Student: The target is the regulatory protein RecX from Cytophagales: MERSDLLKHAKAKAAKYCAGRERSPKQVLDKCQAWELTEEEALELLQQLVHERFVDEHRFARAFCHDKFEFNQWGKIRIRQELSRHQVSESAMSEGLTAISDERYEQVLQDLASRKWESLHREENDWVRKQKTMAYLMRKGFEMSLVSSITDQLPHTNS

The starting binder is: GLEEIEREFLAITEQYEQMEESGNSTDAEKRRLLDRARRLRAKFERLVAEYERRGEPLPPHVQSAMLALLDASIAEYEALLA

The predicted pose of the binder on its target:
Amino acid sequence: MERSDLLKHAKAKAAKYCAGRERSPKQVLDKCQAWELTEEEALELLQQLVHERFVDEHRFARAFCHDKFEFNQWGKIRIRQELSRHQVSESAMSEGLTAISDERYEQVLQDLASRKWESLHREENDWVRKQKTMAYLMRKGFEMSLVSSITDQLPHTNS
Amino acid sequence: GLEEIEREFLAITEQYEQMEESGNSTDAEKRRLLDRARRLRAKFERLVAEYERRGEPLPPHVQSAMLALLDASIAEYEALLA
């Protein structure tokens, strides 16, 4: 296959790949590598896709943050960490995270805290039960100040 | 600041979970995980001291919670090498 035909086919595949869902610059570059494009060819193709609006880092970041928060119940620390691997700008990342309403964020955190706390009903030591609840919420990626505040409001087993 | 500590704690926890799921971790990998957790604990203590010098101390319950989580992790990782 001539090189020019390979590049035309790669652009068509990339456009189809991007049409299926929002794609990050990183995801497109990884696909280009799998299609055996050179780094220069991949960057040029990515620029074309951005120009033609097939790739939009702000759309990607908004979709990523929404999906990870709503379906995986991740906190913003974890969402930001994973999103940073996608070669999106700081402005796109901040926009996506800010789109998560504070009210909804605290509701999800409170629900996770209460459910985890209740699941630990056999833990008779309230300090240990609180620590396990906090560890779980930290692994979900929620901020320690919010986690501490929410877990302080949980009921005592012996009060 | 505190967000960096939180990100590093999350990363250490994820590393540990992956090592547990794989069952393939070497003593070198376990030692690196432990060292990483110990460095994070030291980093957090320096952050606490820095905030105190600025007159903006972290709330005591945040300090105790983070230290307790770090110490529990370190103890668990020390057990991997025992």

Tutor: All the structures and binding effects here come from computed predictions, not from laboratory measurements.

Student: What does T13S do? The binder's T13, on helix 1, only grazes target R139.

Tutor: It is predicted to be advantageous and gives us a new working design. S13 rests against R139, and binder L69 gains contact with target M134. Dropping the methyl group may let the arginine settle closer.

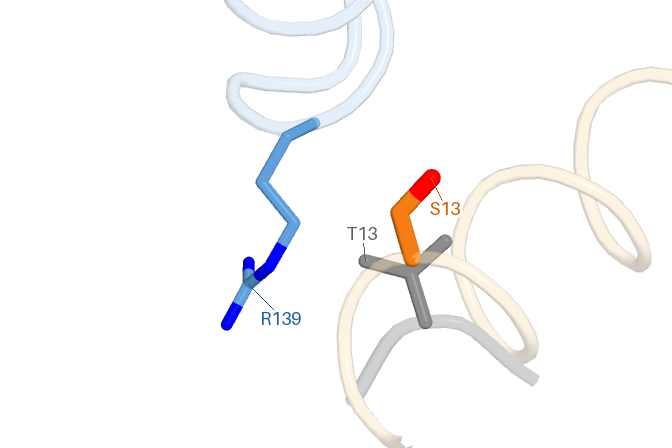
T13S beside target R139, with the old side chain gray, the new one orange and the target blue. Each close-up shows one of several predicted models, with close polar atoms joined by dashes; only those that persist from model to model count as bonds in the text.

Student: What about L10N? On the same helix, L10 lies against target I77, R78 and R139.

Tutor: That is expected to hurt. N10 hydrogen-bonds to the target backbone at M138 and R139 but leaves I77 and R78. The new bonds probably do not repay the lost hydrophobic contact.

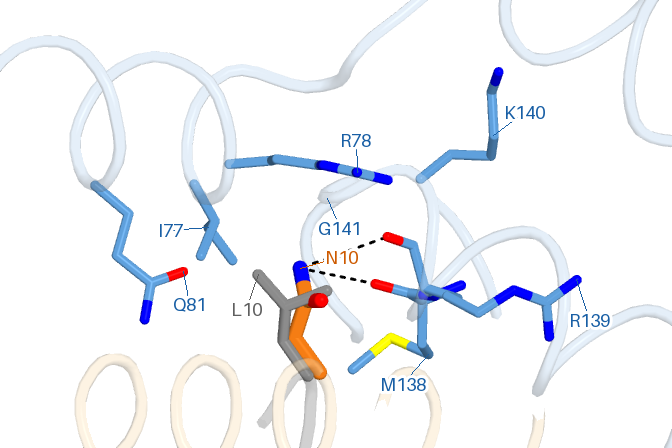
L10N among target I77, R78, M138 and R139.

Student: And E6K? Binder E6 touches target I77, M138 and M144, and hydrogen-bonds to the M144 backbone.

Tutor: The modelled interface deteriorates sharply, and the binder cannot be placed reliably. Glutamate probably accepts a bond from a backbone NH, which lysine's side chain cannot do.

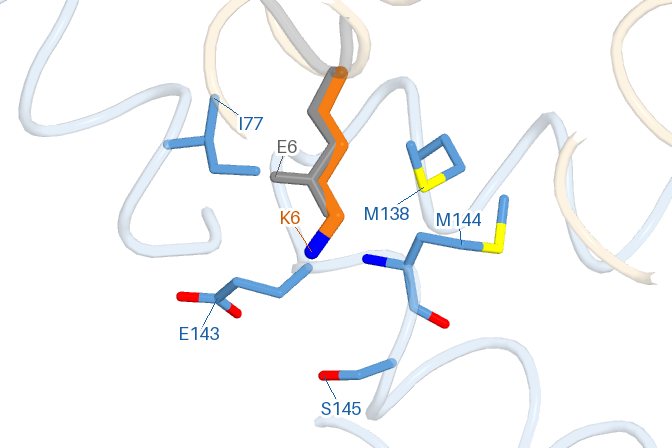
E6K overlaid on the earlier pose, near target I77, M138 and M144.

Student: How does L10V fare, with valine taking leucine's place against target I77, R78 and R139?

Tutor: It is expected to be a weaker binder. V10 keeps only I77, and binder V62 loses target S145, although binder E14 gains a salt bridge to target R85. Valine seems too short to fill the site.

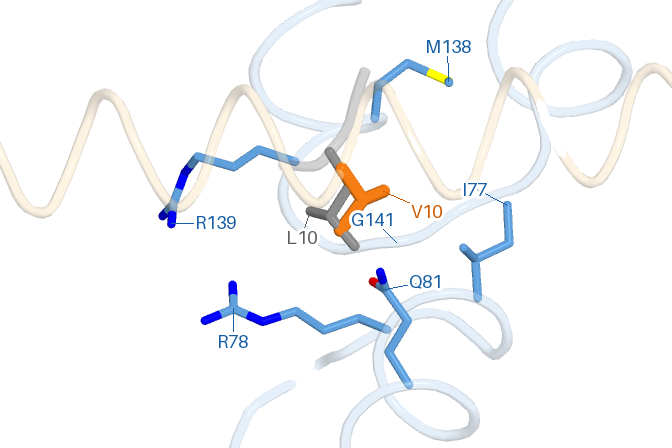
L10V near target I77, R78 and R139.

Student: On helix 3, binder M66 leans on target M144. What happens with M66L?

Tutor: The replacement is predicted to be damaging. L66 still meets M144, so the contacts offer no clear explanation. Methionine's flexible, unbranched chain may simply fit better.

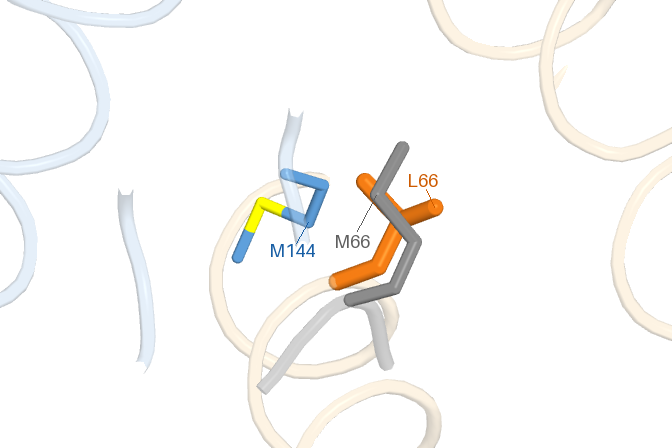
M66L beside target M144.

Student: And A65V next door, where alanine just brushes target M134, M144 and S148?

Tutor: This is expected to hurt badly, and no trustworthy binding arrangement emerges. Alanine's light contacts may reflect a narrow gap that cannot take a branched side chain.

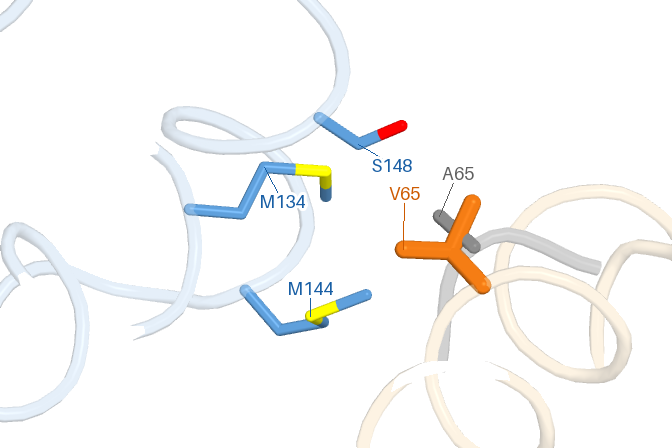
A65V with target M134, M144 and S148.

Student: What of A68Y? Binder A68, also on helix 3, skims target W127 and Q131.

Tutor: The modelled interface deteriorates. Y68 reaches target Q131, K132 and A135, but the binder shifts. Despite some gains elsewhere, its E6 and F9 lose target M138, and its S13 loses R139. The bulky ring probably displaces helix 1 from its preferred position.

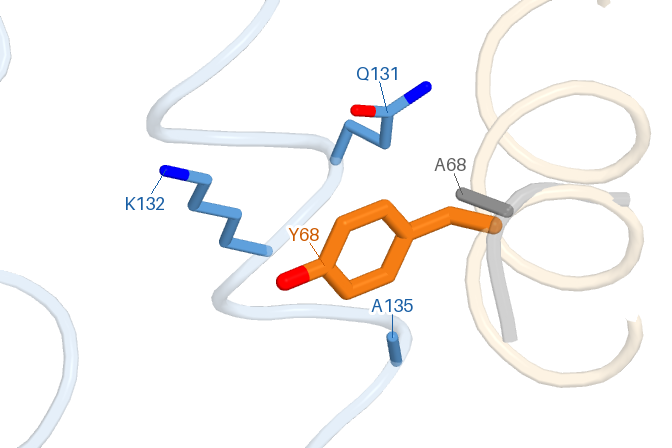
A68Y with target Q131, K132 and A135, the old binder overlaid on the new pose.

Student: What does L10I do to leucine's patch of target I77, R78 and R139?

Tutor: It is expected to be a stronger binder and becomes the working design. I10 touches target I77 and G141, while binder F9 gains target A135. Isoleucine keeps leucine's hydrophobic bulk, in a shape that apparently suits the site better.

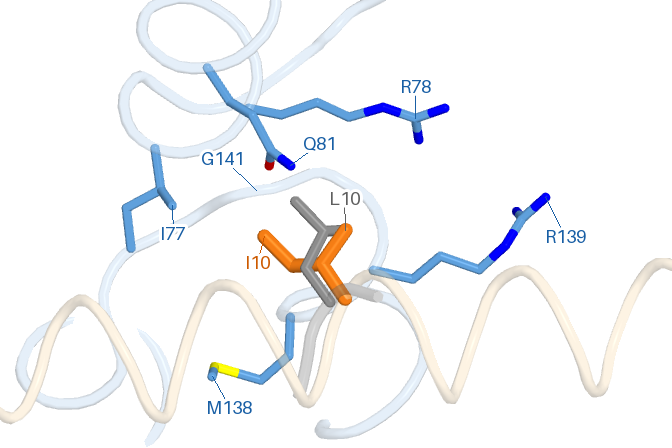
L10I near target I77, R78, R139 and G141.

Student: And L69M? This helix 3 leucine sits against target M134, A135 and M144.

Tutor: It is predicted to be tolerated, with no real gain, so L69 stays. M69 keeps M134 and A135, loses M144, and makes a hydrogen bond to target Q131 through its backbone. The changes may cancel out.

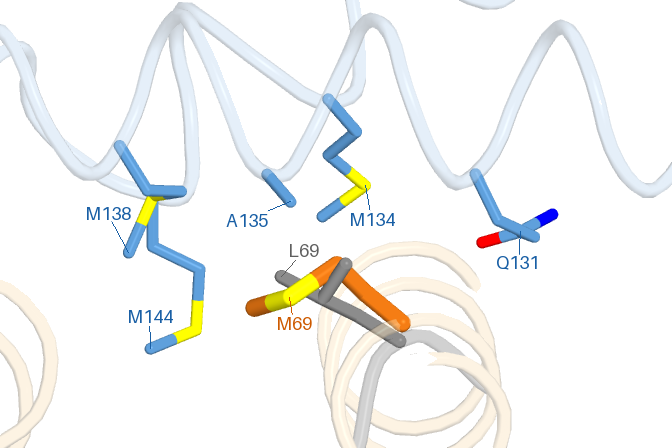
L69M among target Q131, M134, A135 and M144.

Student: What if it comes as part of E6R/S13D/L69M? On the target, E6 bonds to the M144 backbone, S13 meets R139, and L69 covers M134, A135 and M144.

Tutor: The combination is predicted to be severely damaging, leaving the binder's position uncertain. L69M alone is neutral, and the failure of lysine at position 6 makes E6R a suspect, but its effect cannot be separated from that of S13D.

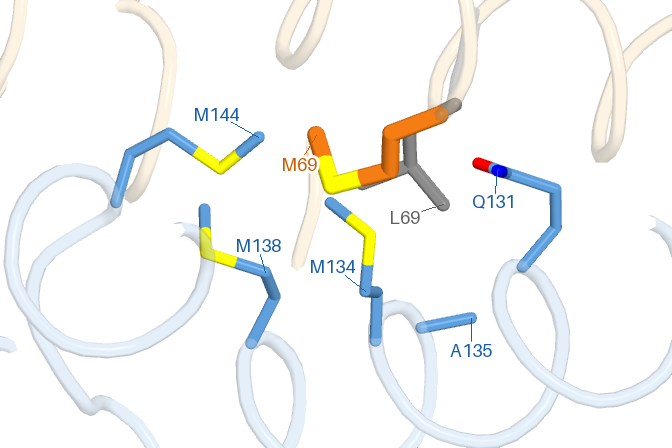
L69M overlaid on the earlier pose, near target M134, A135 and M144.

Student: How about M66E, at the binder methionine that touches target M144?

Tutor: A much weaker binder is expected. E66 still touches M144, but binder E6 loses its nonpolar contact with that residue, and binder I10 loses target G141. A charge is probably costly against this greasy surface.

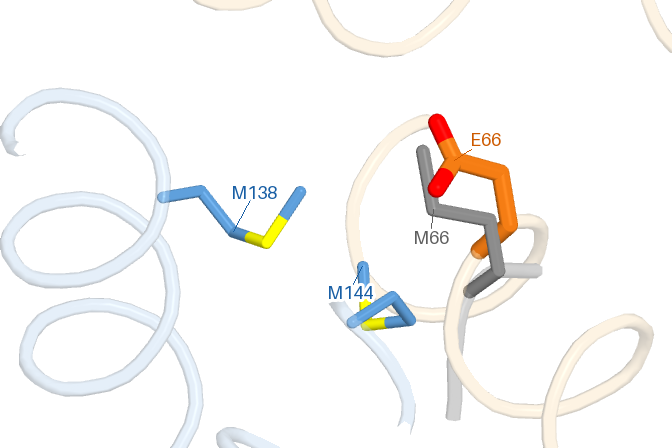
M66E near target M138 and M144.

Student: And A11E? A11, on helix 1, has no lasting contact with the target.

Tutor: It is expected to help, and it joins the working design. E11 hydrogen-bonds to target Q81, and binder E14 forms a salt bridge with target R139, though E6 again loses nonpolar contact with M144. The longer side chain likely helps by reaching a polar partner that alanine cannot.

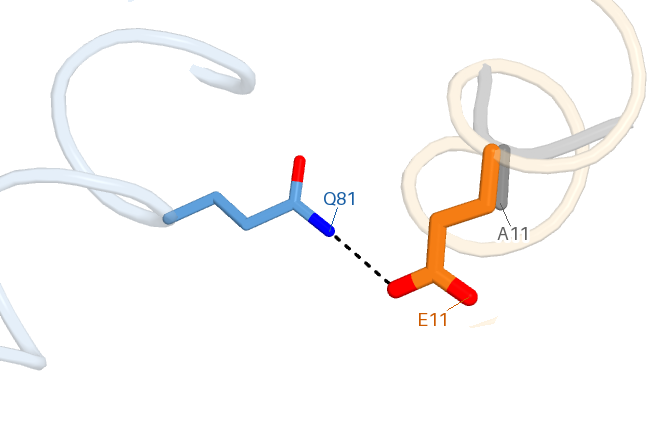
A11E beside target Q81.

Student: What about E6Y? Binder E6 now touches target I77 and M138 and still bonds to the M144 backbone.

Tutor: The modelled interface deteriorates drastically, with no dependable placement for the binder. Tyrosine is probably too bulky and cannot reproduce the carboxylate's hydrogen bond.

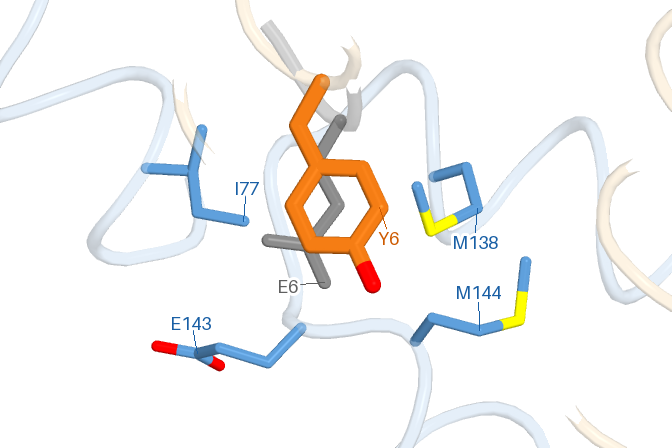
E6Y near target I77, M138 and M144.

Student: And I10Q/E17Y/A65I? On the target, I10 contacts I77, R78 and G141, E17 forms a salt bridge with R139, and A65 lightly meets M134, M144 and S148.

Tutor: Together they are expected to hurt greatly, and the prediction settles on no convincing complex. Polarity at position 10, a lost salt bridge and crowding at 65 could each contribute.

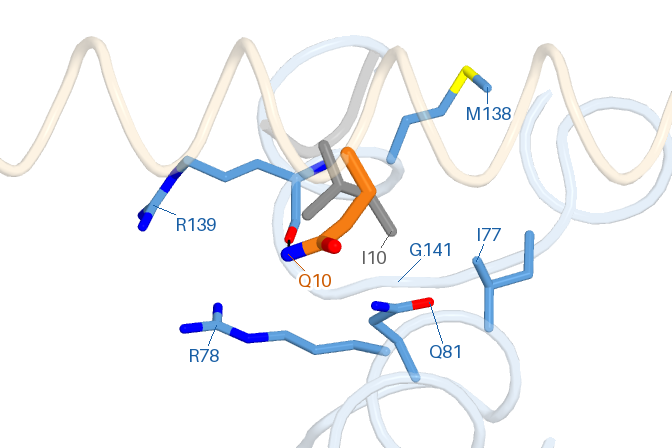
I10Q near target I77, R78 and G141.

Student: What does E6M/R7L/E17H give? All are on helix 1, where E6 bonds to the backbone of target M144, R7 lies along target Q81, and E17 pairs with target R139.

Tutor: This design is expected to be a far weaker binder. M6 nestles among target I77, M138, E143 and M144, L7 touches I77 and Q81, and H17 stays against R139. However, the backbone bond and the salt bridge are gone, and binder E3 and I10 lose contacts. Added nonpolar contact seems a poor substitute, though no single replacement can be blamed.

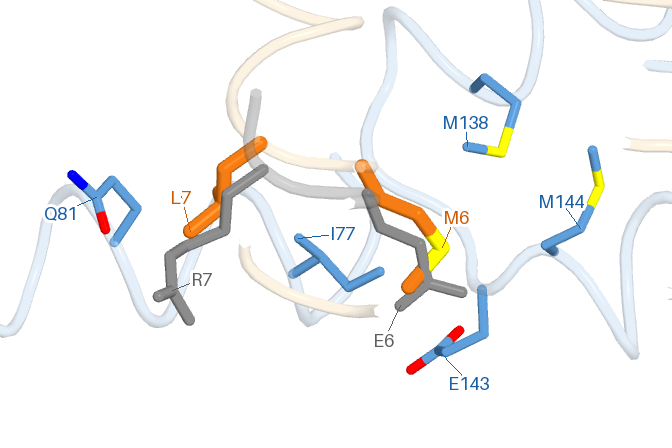
E6M/R7L near target I77, Q81, M138, E143 and M144.

Student: And A68S, where the binder's alanine skims target W127 and Q131?

Tutor: The modelled interface is about as good as before, so the working design keeps alanine. S68 stays just as loosely engaged, while binder L69 gains a backbone hydrogen bond to Q131. Serine is probably small enough to disturb little.

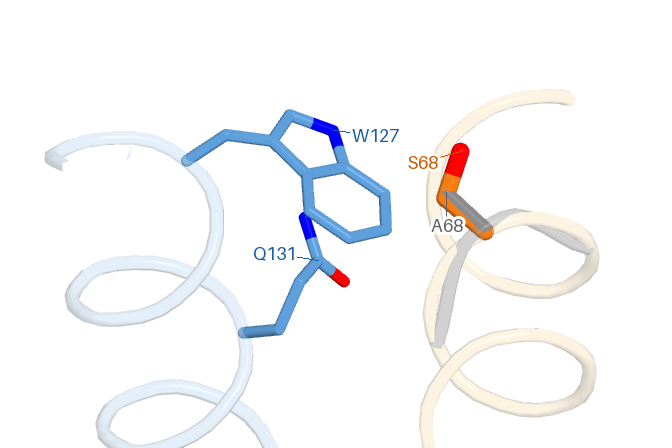
A68S beside target W127 and Q131.

Student: What about F9Y/I10M/A68D? On the target, F9 rests on A135 and M138, I10 touches I77, R78 and G141, and A68 is near W127 and Q131.

Tutor: The set is predicted to be advantageous and becomes the working design. Y9 keeps the ring's contacts, M10 spans target I77, R78, Q81 and R139, and D68 meets W127. Binder A65 settles against target M144, while E14 loses its salt bridge to R139. Broader contact may explain the gain, but none of the three is tried alone.

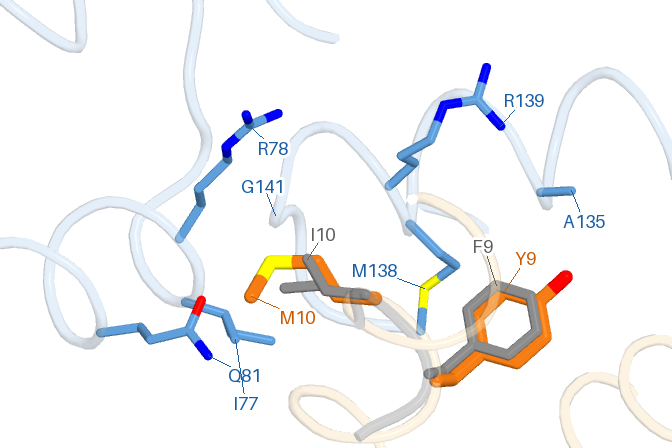
F9Y/I10M among target I77, R78, Q81, A135, M138 and R139.

Student: Which design comes out best overall?

Tutor: That one, which carries F9Y/L10M/A11E/T13S/A68D relative to the start. It is expected to be a much stronger binder than the original, and its interface is modelled with confidence. Its sequence is: GLEEIEREYMEISEQYEQMEESGNSTDAEKRRLLDRARRLRAKFERLVAEYERRGEPLPPHVQSAMLDLLDASIAEYEALLA

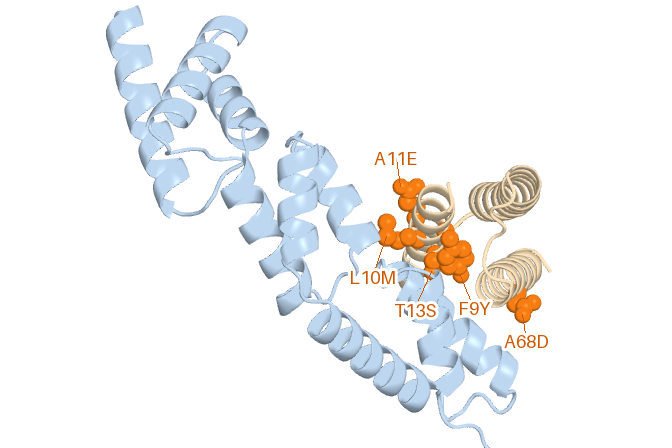
The final complex, with the target pale blue, the binder pale orange and the changed side chains as orange spheres.

Student: So what does this target want from a binder?

Tutor: The predictions favor helices 1 and 3 covering the hydrophobic surface around target I77, M134, A135, M138 and M144. Binder E6 appears to anchor them by bonding to the M144 backbone, and every design that replaces it fares far worse. Position 9 carries an aromatic ring, and position 10 suits a sizeable hydrophobic residue such as isoleucine or, in the final combination, methionine. On helix 3, the predictions favor alanine at 65, methionine at 66, leucine or methionine at 69, and a compact residue at 68.

Around that core, they favor polar partners. In the final model, binder E11 and S13 hydrogen-bond to target Q81 and R139, while binder E3, E14 and E17 pair with target R80, R78 and R139, respectively. The predictions argue against giving up E6, a short or polar residue at 10, branching at 65, leucine or a negative charge at 66, and a large ring at 68.